The target is a Cry1Ac domain D-VI-related protein from Enterococcus hirae, possibly just one domain of it: MTVNAAQQVTVSDSTVRNAVEAVNNLFTDNTYTTLSPNTTTETIKEARTLILKAVGKCDIVHLSNLCKKAESLLLESTNSVDSAVLNAVEAVNNLFTDNT

The starting binder is a nanobody: QVQLVESGGGMVQPGGSLRLSCAASGFTFSDYLMSWVRRAPGKGPEWVSVILDDGGVSSYADSVEGRFTISRDNAKNTLYLQMNSLKPEDTALYYCARYSTSRGNELDYWGQGTQVTVSS

Here is the predicted structure of the unmutated complex.
Amino acid sequence: MTVNAAQQVTVSDSTVRNAVEAVNNLFTDNTYTTLSPNTTTETIKEARTLILKAVGKCDIVHLSNLCKKAESLLLESTNSVDSAVLNAVEAVNNLFTDNT
Amino acid sequence: QVQLVESGGGMVQPGGSLRLSCAASGFTFSDYLMSWVRRAPGKGPEWVSVILDDGGVSSYADSVEGRFTISRDNAKNTLYLQMNSLKPEDTALYYCARYSTSRGNELDYWGQGTQVTVSS
Repeated sequence: MTVNAAQQVTVSDSTVRNAVEAVNNLFTDNTYTTLSPNTTTETIKEARTLILKAVGKCDIVHLSNLCKKAESLLLESTNSVDSAVLNAVEAVNNLFTDNT
Repeated sequence: QVQLVESGGGMVQPGGSLRLSCAASGFTFSDYLMSWVRRAPGKGPEWVSVILDDGGVSSYADSVEGRFTISRDNAKNTLYLQMNSLKPEDTALYYCARYSTSRGNELDYWGQGTQVTVSS
């Protein structure tokens, strides 16, 4: 049984364009390596919703994988801040209590 | 060996409800986007619904929006389709299907299907 094959992606299809724009807006550029400052869990969820509206019209698994990458980067950024705060507290404590 | 086994079909009257299940085995179910596809008599396959691998977002064909609900239980390796307010045009063989991870717009496996018949 063959389900509708992938359609060639066109920028003029508004459903496809909305999904691609939403995914691209999660990142600073098209290397997809750095999050836009405005990226949140909500903007990622919005992008995923738009991707699923484009089923049968574009490569939804590729776009979904980019959203997973954005989610991982966002989580890593949050954890880095928490770790930096903890490390700073520990460093201050070591200064006052002496590590002997 | 990937296996998808659909169940829960049957005969109902218009306005009735059915819940389809799909038992998945032979792969890591929680890594895959999943879909329901149906084939009405004399017609080609029609996509019905898709759900993300974590179950967080779903989408539906216009013809079933508001009446059908896709869901998954990744702990039980099971996909579901709750069908409410059924119409005669929903009569079809319903398939559980898996999206390829290497060809992201292609369904690469599906089961034998479960028959849904909506008739007065």

The site is mostly helical. On the target's helices, nonpolar L52, I60 and V61 lie among polar Q7, T49 and S64 and positively charged K45, R48, K53 and K68, while its loops add M1, V3, V55, C58 and D59. Numbering runs sequentially along each chain and follows no antibody scheme.

All structures and binding outcomes here are computed predictions, and none is measured in an assay. Each step makes one mutation in the reference, meaning the best binder so far. The first reference is the starting nanobody, which has no reliable modelled position on the target.

Q: Does L33V, in CDR1, improve predicted binding to the target?

A: No, it is a predicted regression. Valine keeps the position nonpolar but is one carbon shorter and branches next to the backbone. Neither version docks reliably, so a loss of reach is only a possible explanation. The reference keeps L33.

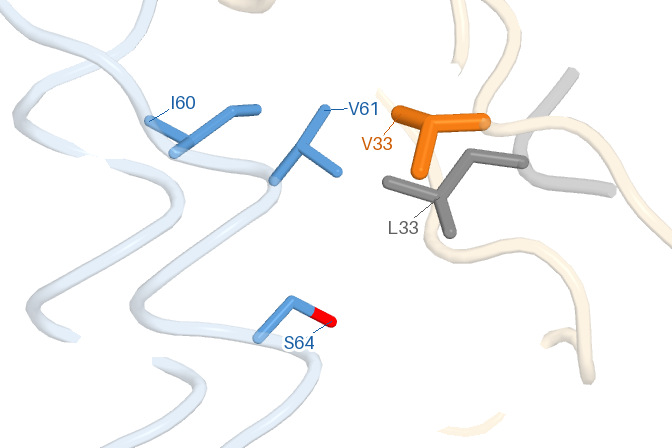
L33V is shown with the old side chain in gray, the new one in orange, and target I60, V61 and S64 in blue. These views use one predicted model apiece and draw its polar contacts as dashes; the text goes by what most predictions agree on, which may be fewer bonds.

Q: True or false: with Y99D, in CDR3, the binder is no longer expected to bind as well as the reference.

A: True, it is expected to bind less well. A broad aromatic ring gives way to a small charged group that is costly to take out of water. That would suit a nonpolar surface poorly, though neither model is certain enough to assign contacts. Y99 stays.

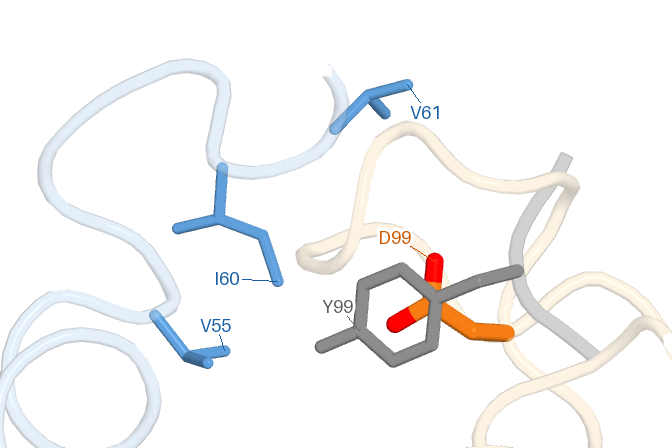
Y99D is shown with target V55, I60 and V61.

Q: Does the V57N variant, altered in CDR2, lose predicted affinity?

A: Yes, predicted affinity is lost. Asparagine is not much larger than valine, but its amide needs hydrogen-bond partners. The placement is uncertain before and after, so a preference for a nonpolar side chain is an inference from chemistry. The mutation is dropped.

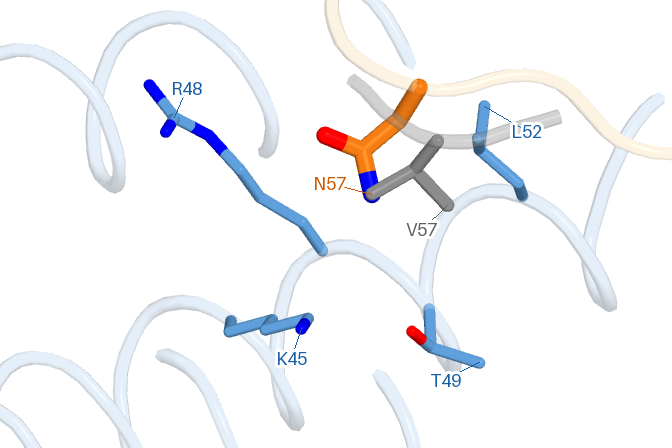
V57N appears with target K45, R48, T49 and L52.

Q: Does S58K, also in CDR2, leave computed binding unchanged?

A: No, computed binding goes down, and S58 remains. Lysine adds length and a positive charge, which may be unwelcome at a site already rich in lysine and arginine. With no trustworthy complex for either binder, size and charge cannot be told apart as causes.

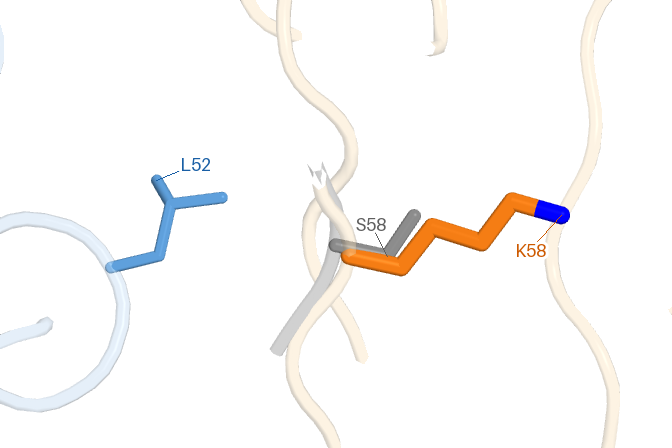
S58K is drawn with target L52.

Q: Back in CDR1, does L33H represent an improvement in modelled binding?

A: No, modelled binding regresses. Histidine puts a polar ring in place of a branched hydrocarbon, and the docking remains unresolved. Leucine now ranks above both a shorter and a more polar residue, suggesting that its length and nonpolar character both matter. It is retained.

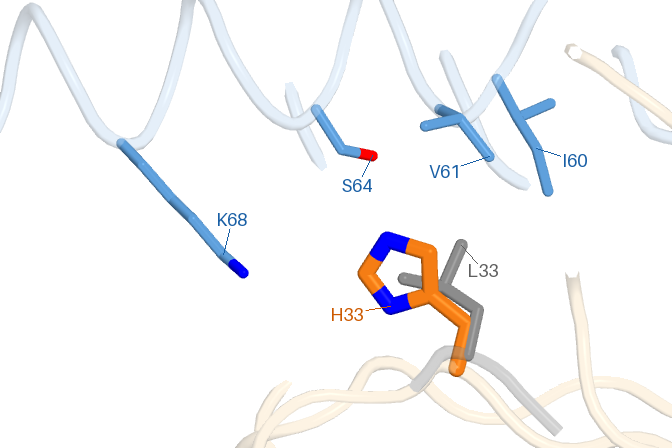
L33H is shown with target I60, V61, S64 and K68.

Q: True or false: with T101N, in CDR3, predicted binding falls short of the reference.

A: False; it is predicted to bind about as well. Threonine and asparagine are both compact, neutral and polar, which may be why the exchange matters little. Neither yields a dependable set of contacts, and without a gain the reference keeps T101.

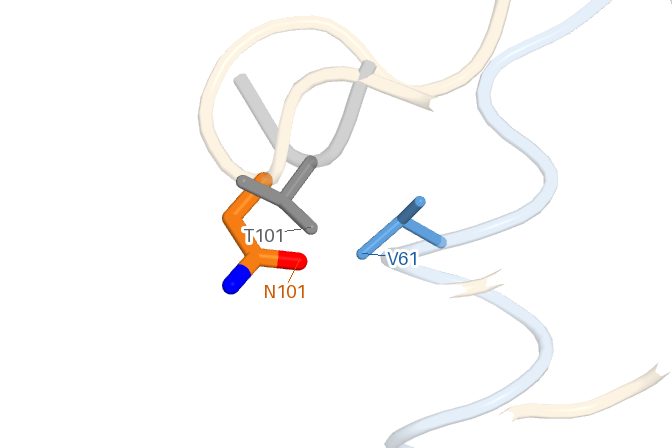
T101N appears with target V61.

Q: Does V50M, in CDR2, cost the binder any predicted affinity?

A: Yes, predicted affinity falls. Both residues are nonpolar, but methionine is longer and more flexible, so this position may need a compact shape. The models place neither binder firmly enough to confirm that. V50 stays.

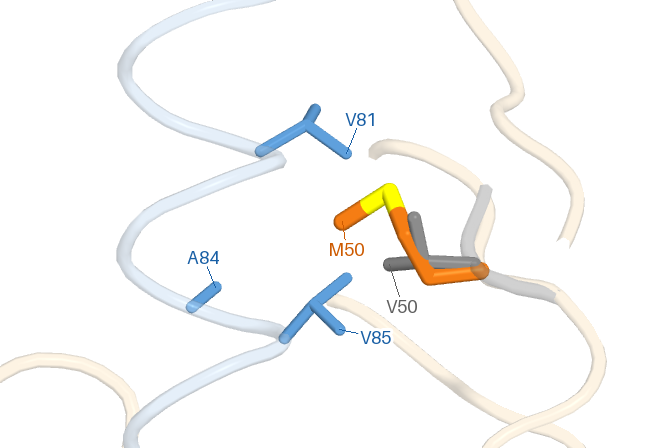
V50M is shown with the old binder laid onto the new pose, alongside target V81, A84 and V85.

Q: Is computed binding the same after S100W, in CDR3?

A: No, it is computed to be weaker. Replacing a small serine with the largest side chain could crowd the loop or change its shape, but there are no reliable contacts to explain the result. The starting nanobody is still the reference.

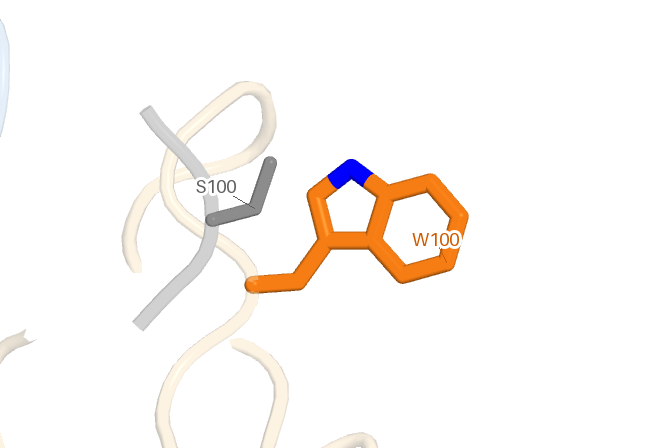
S100W is shown with no target residue close enough to draw.

Q: Does the S59Y variant, altered in CDR2, improve on the reference's predicted binding?

A: Yes, it is a predicted improvement. With serine the binder has no settled placement, whereas with tyrosine it docks convincingly, and Y59 rests against target L52 and K53. An aromatic ring can cover both a leucine and the hydrocarbon stem of a lysine, which plausibly supplies an anchor that serine is too small to offer. The S59Y variant becomes the reference.

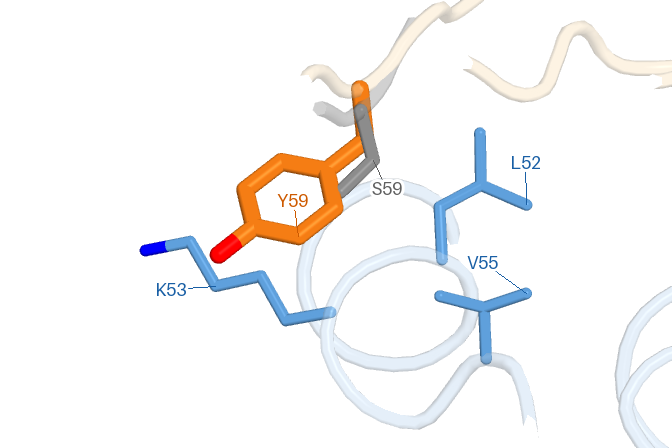
S59Y is drawn with target L52, K53 and V55.

Q: True or false: with S100M, in CDR3, the binder is no longer predicted to match this new reference.

A: True, it is predicted to bind far less well. Binder S100 only grazes target V61, and with methionine the complex is no longer well defined. A nearby valine might seem to invite a nonpolar partner, but both methionine and tryptophan lose here, which suggests little room or a loop shape that depends on serine. S100 is kept.

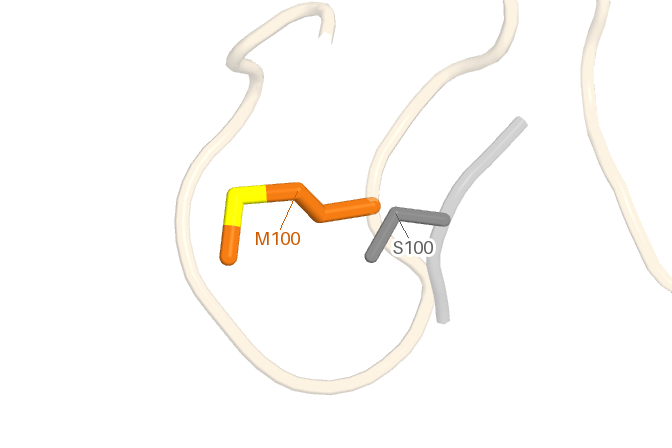
S100M appears alone, as no target residue is near enough to draw.

Q: Does the G104L variant, also altered in CDR3, lose modelled affinity?

A: Yes, a great deal of modelled affinity is lost. Binder G104 lies lightly along target C58, D59, I60 and V61, while the leucine variant cannot be placed with confidence. Glycine lets a backbone approach closely and bend in ways other residues resist, and leucine probably interferes with one or both. G104 remains.

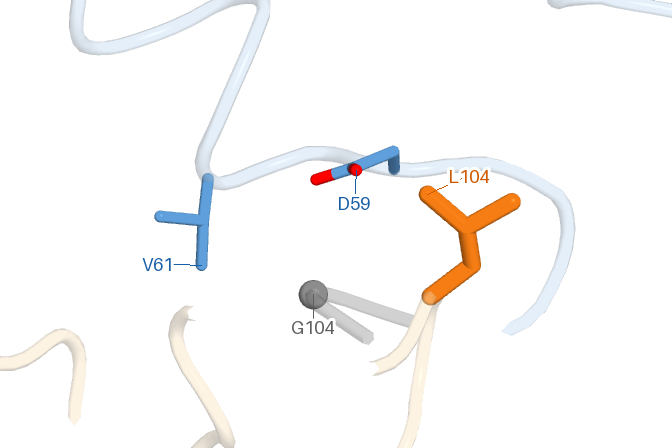
The G104L variant is laid onto the earlier design's pose, with target D59 and V61.

Q: Does D53Q, in CDR2, leave predicted binding unchanged?

A: No, predicted binding drops sharply. Binder D53 forms a salt bridge with target K68, and with glutamine the docking becomes unreliable. Glutamine can still make hydrogen bonds, but it is longer and neutral, so the missing charge pair is the likely cause. The reference keeps D53.

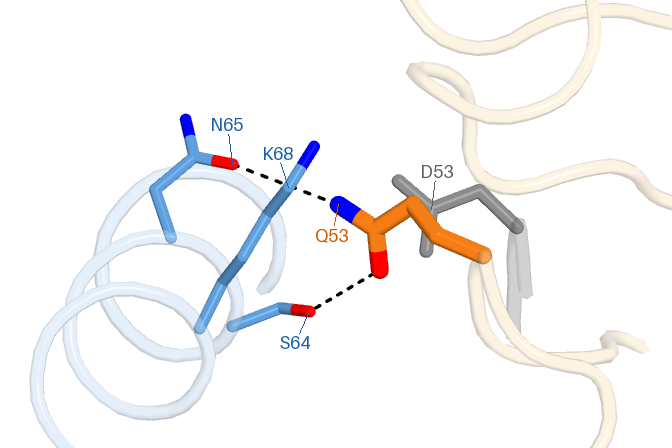
D53Q is shown with target S64, N65 and K68.

Q: Does D54I, at the next CDR2 position, represent an improvement in computed binding?

A: Yes, computed binding improves. Binder D54 makes a salt bridge with target R48 but also sits close to the negative charge of target E71. Isoleucine removes both the attraction and the repulsion, and only brushes R48. Relief from the like charge may outweigh the lost bridge, so a salt bridge is best judged together with its surroundings. D54I joins S59Y in the reference.

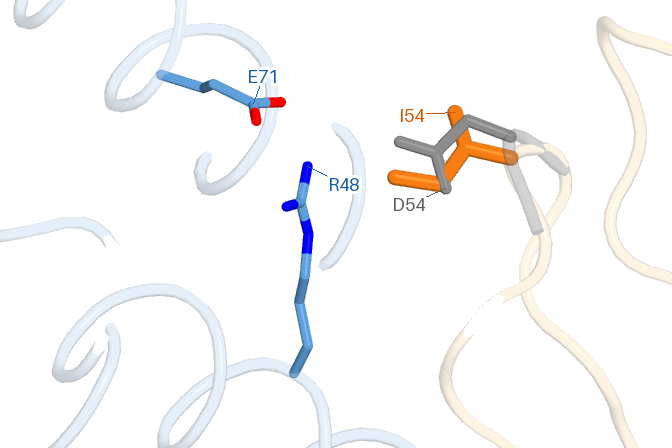
D54I appears with target R48 and E71.

Q: True or false: with L52Y, in its CDR2, the binder is expected to hold the target less well than the reference does.

A: True, and the expected loss is large. Binder L52 nestles against target R48 and the target's own L52, while the tyrosine variant has no dependable placement. The longer, rigid ring and its hydroxyl probably do not fit a space that leucine already fills. The mutation is set aside.

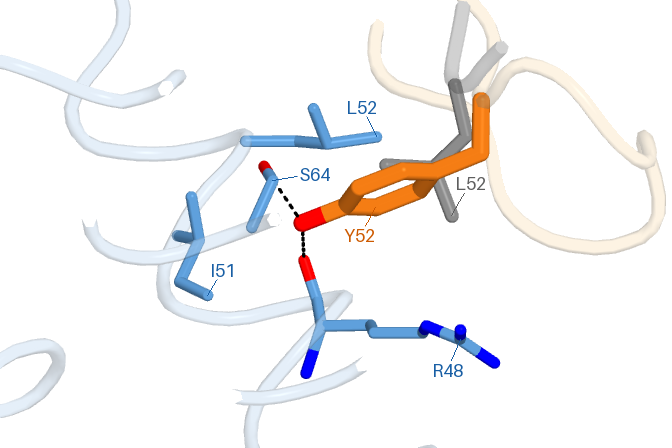
Binder L52Y is drawn with target R48, I51, L52 and S64.

Q: Does D53Q lose predicted affinity when it is made beside I54 in the current reference?

A: Yes, the predicted loss is again severe. The salt bridge from binder D53 to target K68 disappears, and so does the well-defined complex. The result holds whether the binder's next residue is aspartate or isoleucine, which supports a specific role for this charge pair. D53 stays.

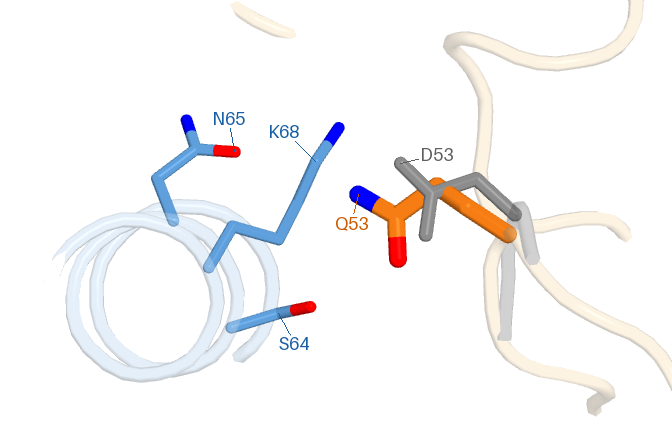
The D53Q variant is laid onto the earlier design's pose, with target S64, N65 and K68.

Q: Does S58Y, in CDR2, leave modelled binding where it is?

A: No, modelled binding falls steeply. Binder S58 makes only slight contact with target L52, and tyrosine leaves the docking uncertain. So light a contact does not explain the loss. Since lysine also ranks below serine here, bulk is a more plausible common cause than charge. S58 is retained.

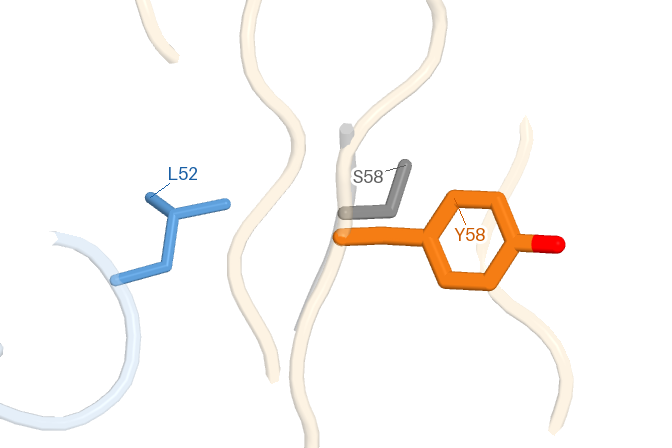
S58Y is shown with target L52.

Q: Does the S102I variant, altered in CDR3, improve predicted binding?

A: Yes, an improvement is predicted. Binder S102 has no consistent contact with the target, whereas isoleucine just reaches target D59. A glancing touch between a hydrocarbon and an acidic residue hardly accounts for the gain, and an effect on loop shape is only a possibility. S102I is carried into the reference.

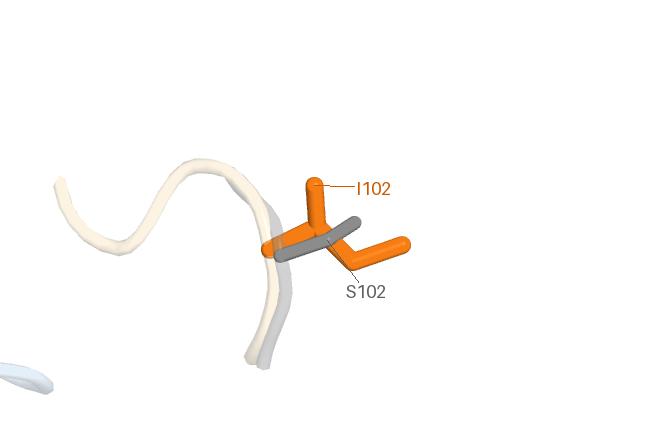
S102I is shown without target residues, none being close enough to draw.

The best design of the series combines S59Y, D54I and S102I. It ranks far above the start in predicted binding, and its interface is modelled with confidence.

Its sequence is: QVQLVESGGGMVQPGGSLRLSCAASGFTFSDYLMSWVRRAPGKGPEWVSVILDIGGVSYYADSVEGRFTISRDNAKNTLYLQMNSLKPEDTALYYCARYSTIRGNELDYWGQGTQVTVSS

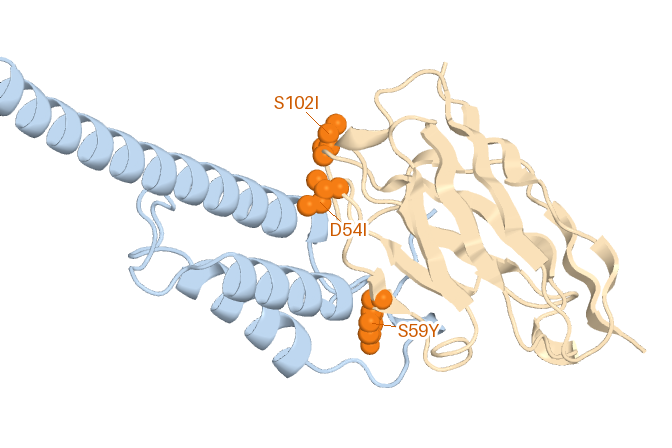
The whole final complex shows the target in pale blue, the binder in pale orange, and the side chains that differ from the start as orange spheres.

For this target, the predictions favor a binder that covers the nonpolar patch with closely fitted aliphatic and aromatic side chains. In the final model, binder Y59 lies against target L52, K53 and V55, and its ring is the change that first brings a well-defined complex. Binder V50 meets target L52 and V55, while binder L52 and V57 both rest on target R48 and L52. Binder L33 covers target I60, and binder Y99 spans target V55 and I60. Fit appears to count as well as nonpolar character, since a shorter residue at binder position 33 and larger ones at 50 and 52 all rank lower.

Further contacts come from positions that no step varies, so their preferences are untested. In the binder's framework, W47 lies on target V3 and V55, and both P45 and W110 meet target M1. In CDR3, N105 sits against target C58, and L107 forms a hydrogen bond with target M1, backbone to backbone.

Around this core, the predictions favor aspartate at binder position 53 to pair with target K68, and glycine at 104, whose backbone makes a hydrogen bond to target D59. They prefer isoleucine to aspartate at 54, where an acid sits near target E71, and isoleucine to serine at 102, for reasons the contacts leave open. They weigh against added bulk at binder positions 58, 100 and 104, and against more polar side chains in place of L33, V57 or Y99.